Engineer: The target is a flagellar protein from Paenibacillus, or possibly one domain of it: MSLNVVNCYRCGKIHIKNSYNMCPNCIKEVEQQYLKCTEYLRQNKQCTLQELSDATGVPVNVITKFIREGRISIRSNPNVVYHCEVCGTDIREGTICESCRARLAKEASHIQEDEKRRLAQQQQENNASYNIKDRLKDRLK

The starting binder is a nanobody, numbered sequentially along its chain: QVQLVESGGGLVQAGGSLRLSCAASGSIFSYDAMGWYRQAPGKQRELVAAIGLLGTTFYADSVKGRFTLSRDNAKNTVYLQMNSLKPEDTAVYYCNVRRGVEYWGQGTQVTVSS

In silico complex, binder last:
Amino acid sequence: MSLNVVNCYRCGKIHIKNSYNMCPNCIKEVEQQYLKCTEYLRQNKQCTLQELSDATGVPVNVITKFIREGRISIRSNPNVVYHCEVCGTDIREGTICESCRARLAKEASHIQEDEKRRLAQQQQENNASYNIKDRLKDRLK
Amino acid sequence: QVQLVESGGGLVQAGGSLRLSCAASGSIFSYDAMGWYRQAPGKQRELVAAIGLLGTTFYADSVKGRFTLSRDNAKNTVYLQMNSLKPEDTAVYYCNVRRGVEYWGQGTQVTVSS
Repeated sequence: MSLNVVNCYRCGKIHIKNSYNMCPNCIKEVEQQYLKCTEYLRQNKQCTLQELSDATGVPVNVITKFIREGRISIRSNPNVVYHCEVCGTDIREGTICESCRARLAKEASHIQEDEKRRLAQQQQENNASYNIKDRLKDRLK
Repeated sequence: QVQLVESGGGLVQAGGSLRLSCAASGSIFSYDAMGWYRQAPGKQRELVAAIGLLGTTFYADSVKGRFTLSRDNAKNTVYLQMNSLKPEDTAVYYCNVRRGVEYWGQGTQVTVSS
């Protein structure tokens, strides 16, 4: 089998493609960061996200990614919050707050309905054009 | 439902060895972390050792050099080899596994006599 190599998205080093999209060294670093965060959260139930980041040396964006991916639970850590990617309000799960999620779902539904209407109109225009061509053929005969 | 089956605890003389194992049944997926915690009477539960999916290990300072943690991903099983045991290692040892949700074993007693 040929080797499938890619660049590590974190450090740029070439590595054999894997499910983590990272070279082995970066994977080990992320595992160490994960373990540091989980143990600190267990011992420090009242910590904030910034306190966790400062104490472990793990960047806030990395910790937030662990939480969003479900790898780290903050159920027992009431003071850990992060920000909605759309509006910046504090959230404790997901990527966007419930308000933004509802608004984007409404906008997606509107776009989907406009596309259905556009396709239906295009089909109606095609049918009308076809009917005109048939009538013209009949009249010219 | 995930079930953790712990084994290998018992009574041993100081300087002896024990090997704990914990098999996670009910799942074919590998866990992000597996490991062992321990709790002595009147003390808080403390981390003994943890191992990540790719074999990255973390050990409590009190057990470094004496305990070795390994995992068999095909069997969803974690092993703790405990050498040079001391009376202060006496505790209930709990298996812990994580894949988003955290699961705990019922605990196995390790008693190290002087």

How does it sit on the target?

Analyst: The predictions give it no reliable placement. Every structure and binding effect we discuss is computed, and none is measured. Each mutant is built on and compared with the baseline, the best design so far.

Engineer: What does Gly55Ser do in the binder's CDR2 loop?

Analyst: Predicted affinity is about the same, so the baseline stays. Serine adds a small polar side chain, but the binder has no settled position with either residue.

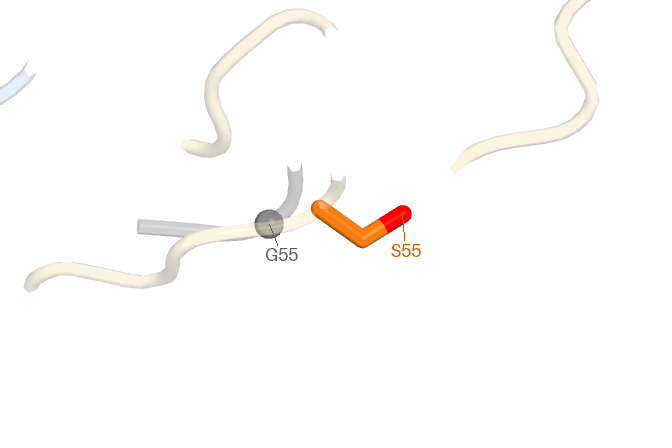
Gly55Ser has no target residue close enough to draw; close-ups show the old side chain in gray, the new in orange and target residues in blue. Here and below, any dashes link polar atoms that lie close in one sampled model; the description keeps to bonds found in a majority of the models.

Engineer: How about Ala33Ser in CDR1, Thr56Ile in CDR2 and Arg98Asp in CDR3 together?

Analyst: That combination is expected to hurt and is dropped. It adds one hydroxyl, removes another and reverses a charge. The placement remains uncertain, and no single substitution can be blamed.

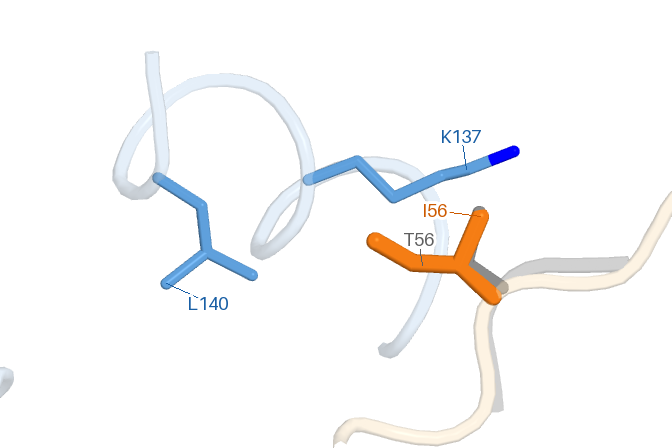
Thr56Ile beside target Lys137 and Leu140, with the old binder overlaid on the new pose.

Engineer: And Gly100Trp in CDR3?

Analyst: Predicted affinity is lower, so glycine stays. Tryptophan adds bulk and restricts the backbone, but there are no trustworthy contacts to show whether either matters.

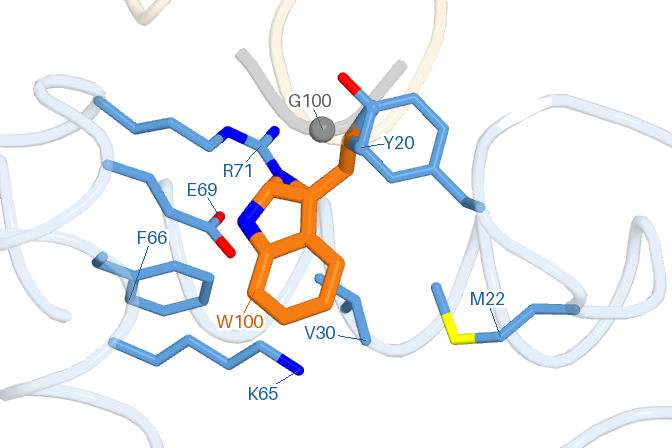
Gly100Trp near target Tyr20, Phe66 and Arg71, with the old binder overlaid on the new pose.

Engineer: What happens with Leu53Lys in CDR2?

Analyst: Predicted affinity is essentially unchanged, and leucine remains. Trading a hydrophobic side chain for a positive one still leaves the binder without a clear place to sit.

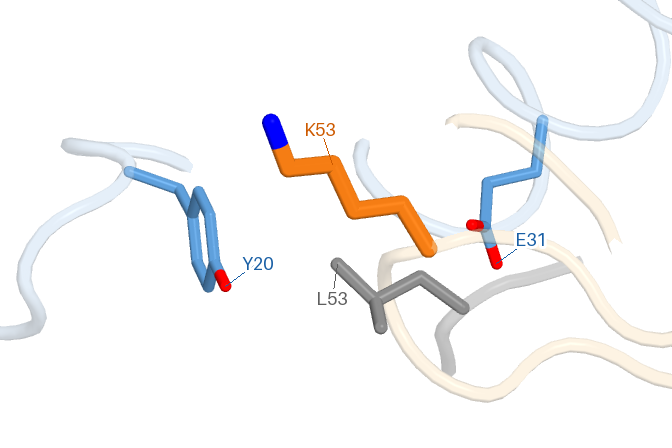
Leu53Lys with target Tyr20 and Glu31.

Engineer: What about Gly52His in the same loop?

Analyst: It is expected to hurt and is left out. A ring in place of glycine might crowd the loop, though neither version docks convincingly enough to tell.

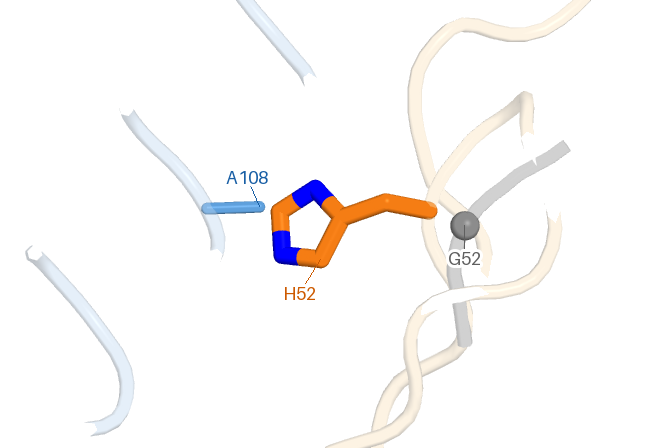
Gly52His near target Ala108, with the old binder overlaid on the new pose.

Engineer: How does Phe58Leu, also in CDR2, fare?

Analyst: Predicted affinity is much higher, and this mutant becomes the baseline. The previously unplaced binder now has a credible pose, with its Leu58 resting against Leu35 on a target helix. Two leucines make a natural hydrophobic pairing, and the smaller side chain may fit where the rigid ring could not.

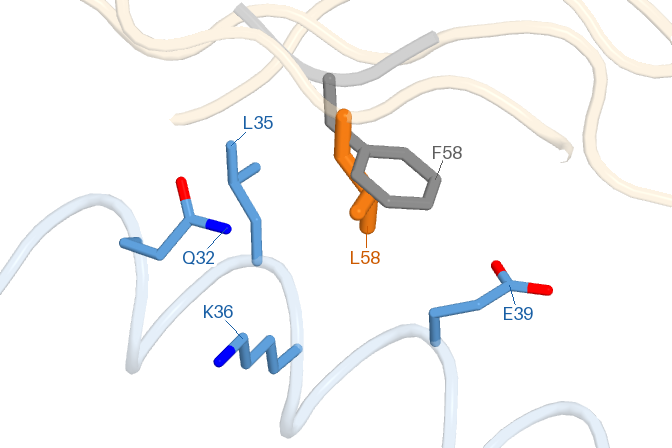
Phe58Leu with target Gln32, Leu35, Lys36 and Glu39.

Engineer: And Leu54Phe, nearby in that loop?

Analyst: This is expected to help, so it joins Leu58 in the baseline. Binder Leu54 lies against target Tyr20, Ile27 and Glu31, with a backbone hydrogen bond to Glu31. Phenylalanine keeps all of that, and binder Gly55 gains its own backbone hydrogen bond to Glu31. The broader ring probably covers the tyrosine and isoleucine more fully.

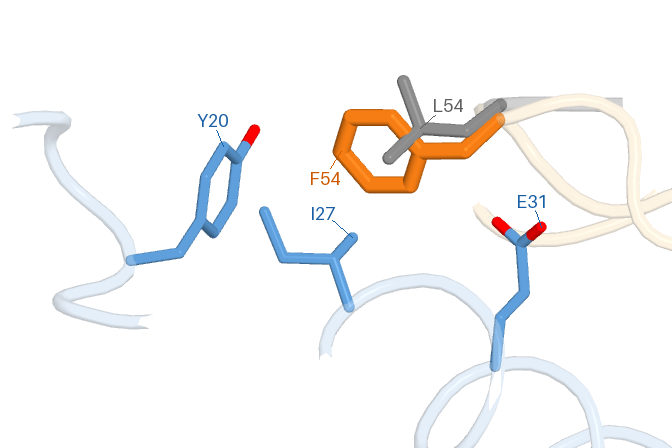
Leu54Phe with target Tyr20, Ile27 and Glu31.

Engineer: What does Thr57Val in CDR2 do?

Analyst: It makes little difference to predicted affinity, and threonine stays. The two residues are similar in shape, and neither keeps a lasting contact with the target, so the hydroxyl seems unimportant to the interface.

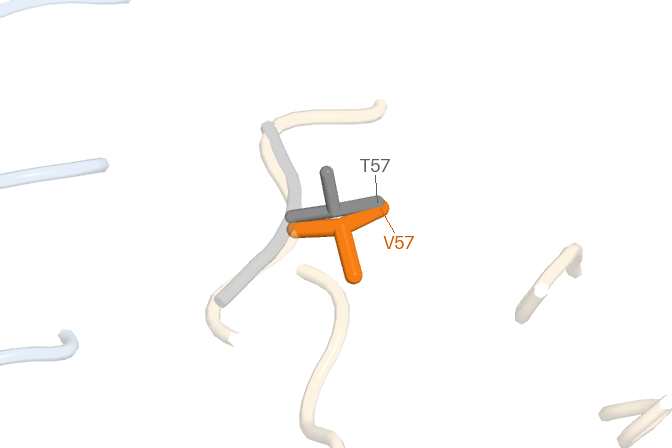
Thr57Val, with no target residue near enough to draw.

Engineer: What about Arg98Leu in CDR3?

Analyst: Predicted affinity is far lower, and the baseline stands. Binder Arg98 leans on target Thr38 and lies near the like charge of target Arg42. Removing that repulsion sounds attractive, yet the mutant loses its reliable placement. The contacts do not explain why.

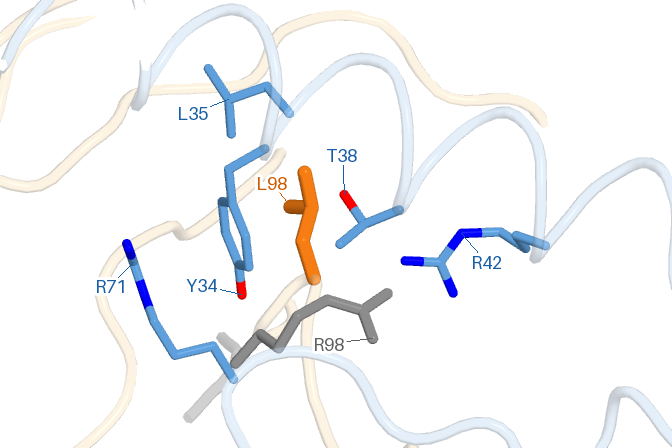
Arg98Leu overlaid on the earlier pose, with target Tyr34, Thr38, Arg42 and Arg71.

Engineer: How does Thr56Asn in CDR2 compare?

Analyst: It is expected to hurt badly and is discarded. Binder Thr56 hydrogen bonds to target Glu31 through both backbone and side chain, while nestling against Glu31, Gln32 and Leu35. With asparagine the binder adopts a different pose, where residue 56 touches target Lys13 and hydrogen bonds to the backbone of Ile14. Polarity alone seems insufficient: threonine's compact pairing of hydroxyl and methyl probably suits the original site.

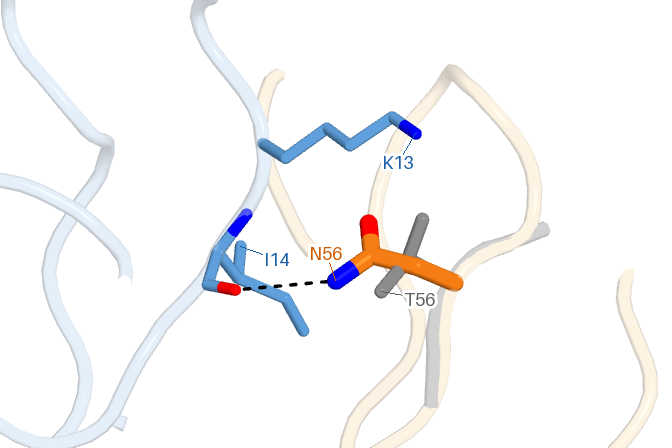
Thr56Asn beside target Lys13 and Ile14, with the old binder overlaid on the new pose.

Engineer: Suppose CDR2 takes Gly52His, Leu53His and Thr56Arg together.

Analyst: Predicted affinity is much lower, so none is kept. In the baseline, binder Gly52 just grazes target Glu31 and Leu35, Leu53 offers a backbone hydrogen bond to Glu31, and Thr56 makes the contacts just described. The mutant has no dependable pose. Larger residues may crowd this close approach, but their effects cannot be separated.

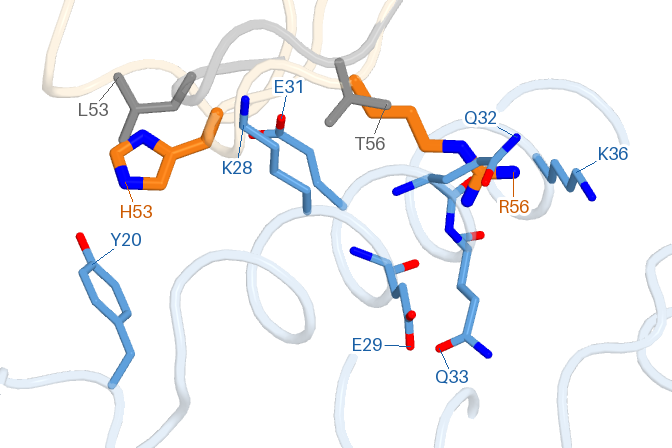
Thr56Arg and Leu53His overlaid on the earlier pose, near target Tyr20, Lys28, Glu31 and Gln32.

Engineer: And Leu53Arg by itself?

Analyst: That is expected to hurt severely, so leucine stays. The backbone hydrogen bond to target Glu31 survives, leaving the loss unexplained by the contacts. Arginine gains no salt bridge despite the nearby acid. Lysine was neutral here, but in a binder that had no settled pose.

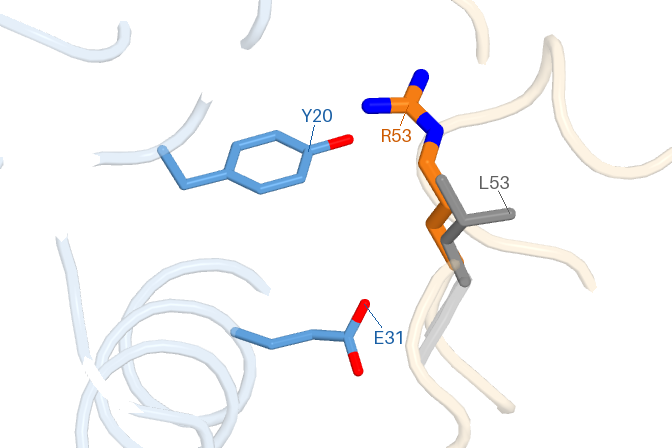
Leu53Arg with target Tyr20 and Glu31.

Engineer: What happens with Thr56His?

Analyst: Predicted affinity is far lower, and the baseline keeps threonine. Its hydrogen bonds to target Glu31 and its fit against Gln32 and Leu35 give way to an uncertain placement. Histidine can hydrogen bond too, but its ring probably cannot reproduce that geometry.

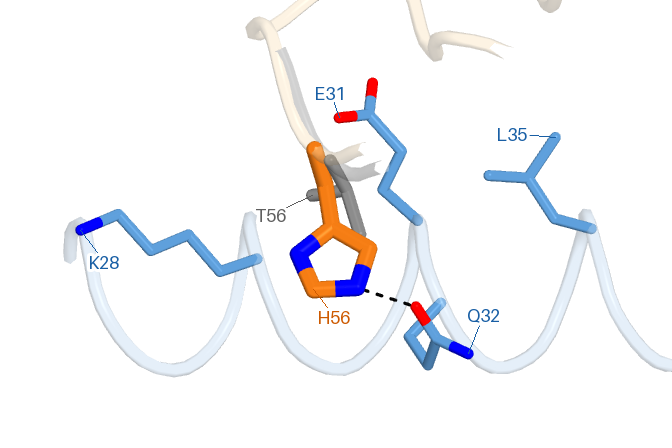
Thr56His with target Lys28, Glu31, Gln32 and Leu35.

Engineer: How about Gly55Lys and Thr56Lys in CDR2, with Asn96Asp in CDR3?

Analyst: The set is expected to hurt a great deal and is dropped. Binder residues 55 and 56 keep their backbone hydrogen bonds to target Glu31. Lys56 lies along target Lys28, Glu31 and Gln32, but lacks threonine's side-chain hydrogen bond and its contact with Leu35. Binder Asn96 only brushes target Arg42, whereas Asp96 forms a salt bridge with it. The losses at 56 may outweigh that gain, though this mutant cannot establish it.

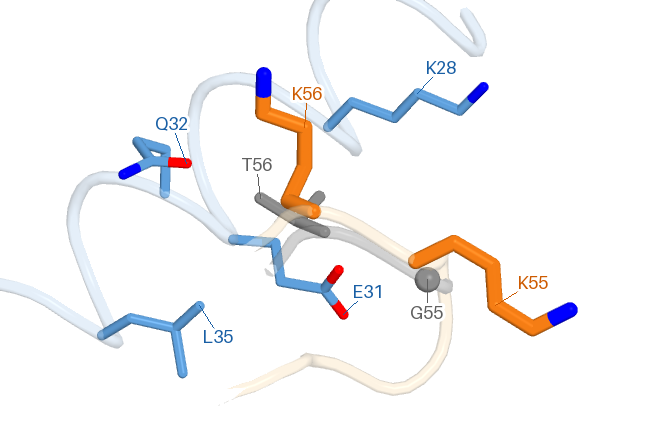
Thr56Lys and Gly55Lys with target Lys28, Glu31, Gln32 and Leu35.

Engineer: And Ala50Met in CDR2, with Asn96Ile and Arg98Leu in CDR3?

Analyst: Predicted affinity is higher, and all three enter the baseline. Binder Met50, like alanine, only skims target Leu35. Ile96 sits against target Arg42, which asparagine scarcely reached. Leu98 keeps the contact with target Thr38, adds Tyr34 and removes the positive charge near Arg42. Elsewhere, binder Gly100 gains a backbone-to-backbone hydrogen bond with target Ser73, and binder Glu102 settles against Arg42.

Hydrophobic side chains plausibly suit the tyrosine ring and the carbon stretch of the arginine. Still, Arg98Leu alone is expected to hurt badly, so its effect depends on its partners, and no one substitution earns the credit.

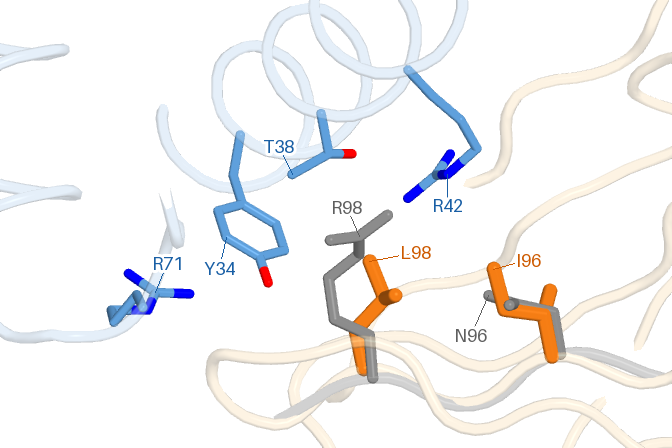
Arg98Leu and Asn96Ile with target Tyr34, Thr38, Arg42 and Arg71.

Engineer: Which design is best overall?

Analyst: That last mutant, carrying Ala50Met, Leu54Phe, Phe58Leu, Asn96Ile and Arg98Leu. Its modelled interface is confident, and its predicted affinity is far higher than the starting design's: QVQLVESGGGLVQAGGSLRLSCAASGSIFSYDAMGWYRQAPGKQRELVAMIGLFGTTLYADSVKGRFTLSRDNAKNTVYLQMNSLKPEDTAVYYCIVLRGVEYWGQGTQVTVSS

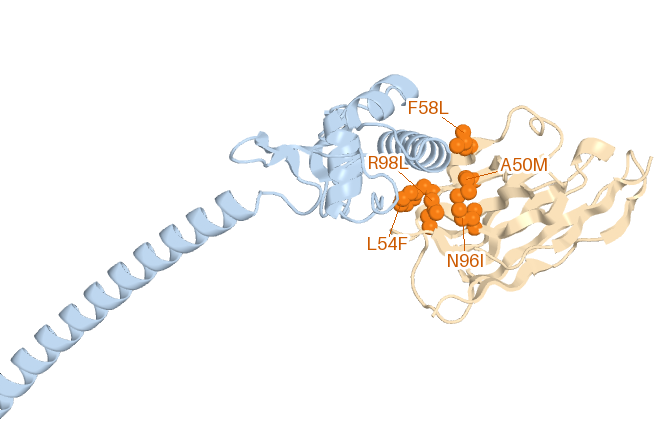
The whole final complex, with the target in pale blue, the binder in pale orange and side chains that differ from the start as orange spheres.

Engineer: So what does this target want from a binder?

Analyst: The predictions favor a close fit along the target's helical stretch from Ile27 to Arg42. In CDR2, that means an aromatic ring at 54 against target Tyr20 and Ile27, leucine at 58 against Leu35 and Glu39, and threonine at 56. The backbone of binder residues 53, 54 and 56 hydrogen bonds to target Glu31, as does the Thr56 hydroxyl.

In CDR3, they favor hydrophobic Ile96 and Leu98, introduced along with Met50, covering target Arg42, Tyr34 and Thr38. Glycine at 100 pairs with the backbone of target Ser73. Binder Asp32 and Glu102 form salt bridges with target Arg71 and Arg42, respectively. From the framework, Tyr37 hydrogen bonds to target Glu39 and Arg42, Leu47 meets Glu39, and Trp104 meets Arg42. These supporting salt bridges and framework contacts are not tested by any substitution.

The predictions argue against replacing Thr56, restoring phenylalanine at 58, putting arginine at 53 or introducing Leu98 alone. More tentatively, they disfavor bulky residues in place of Gly52 and Gly100.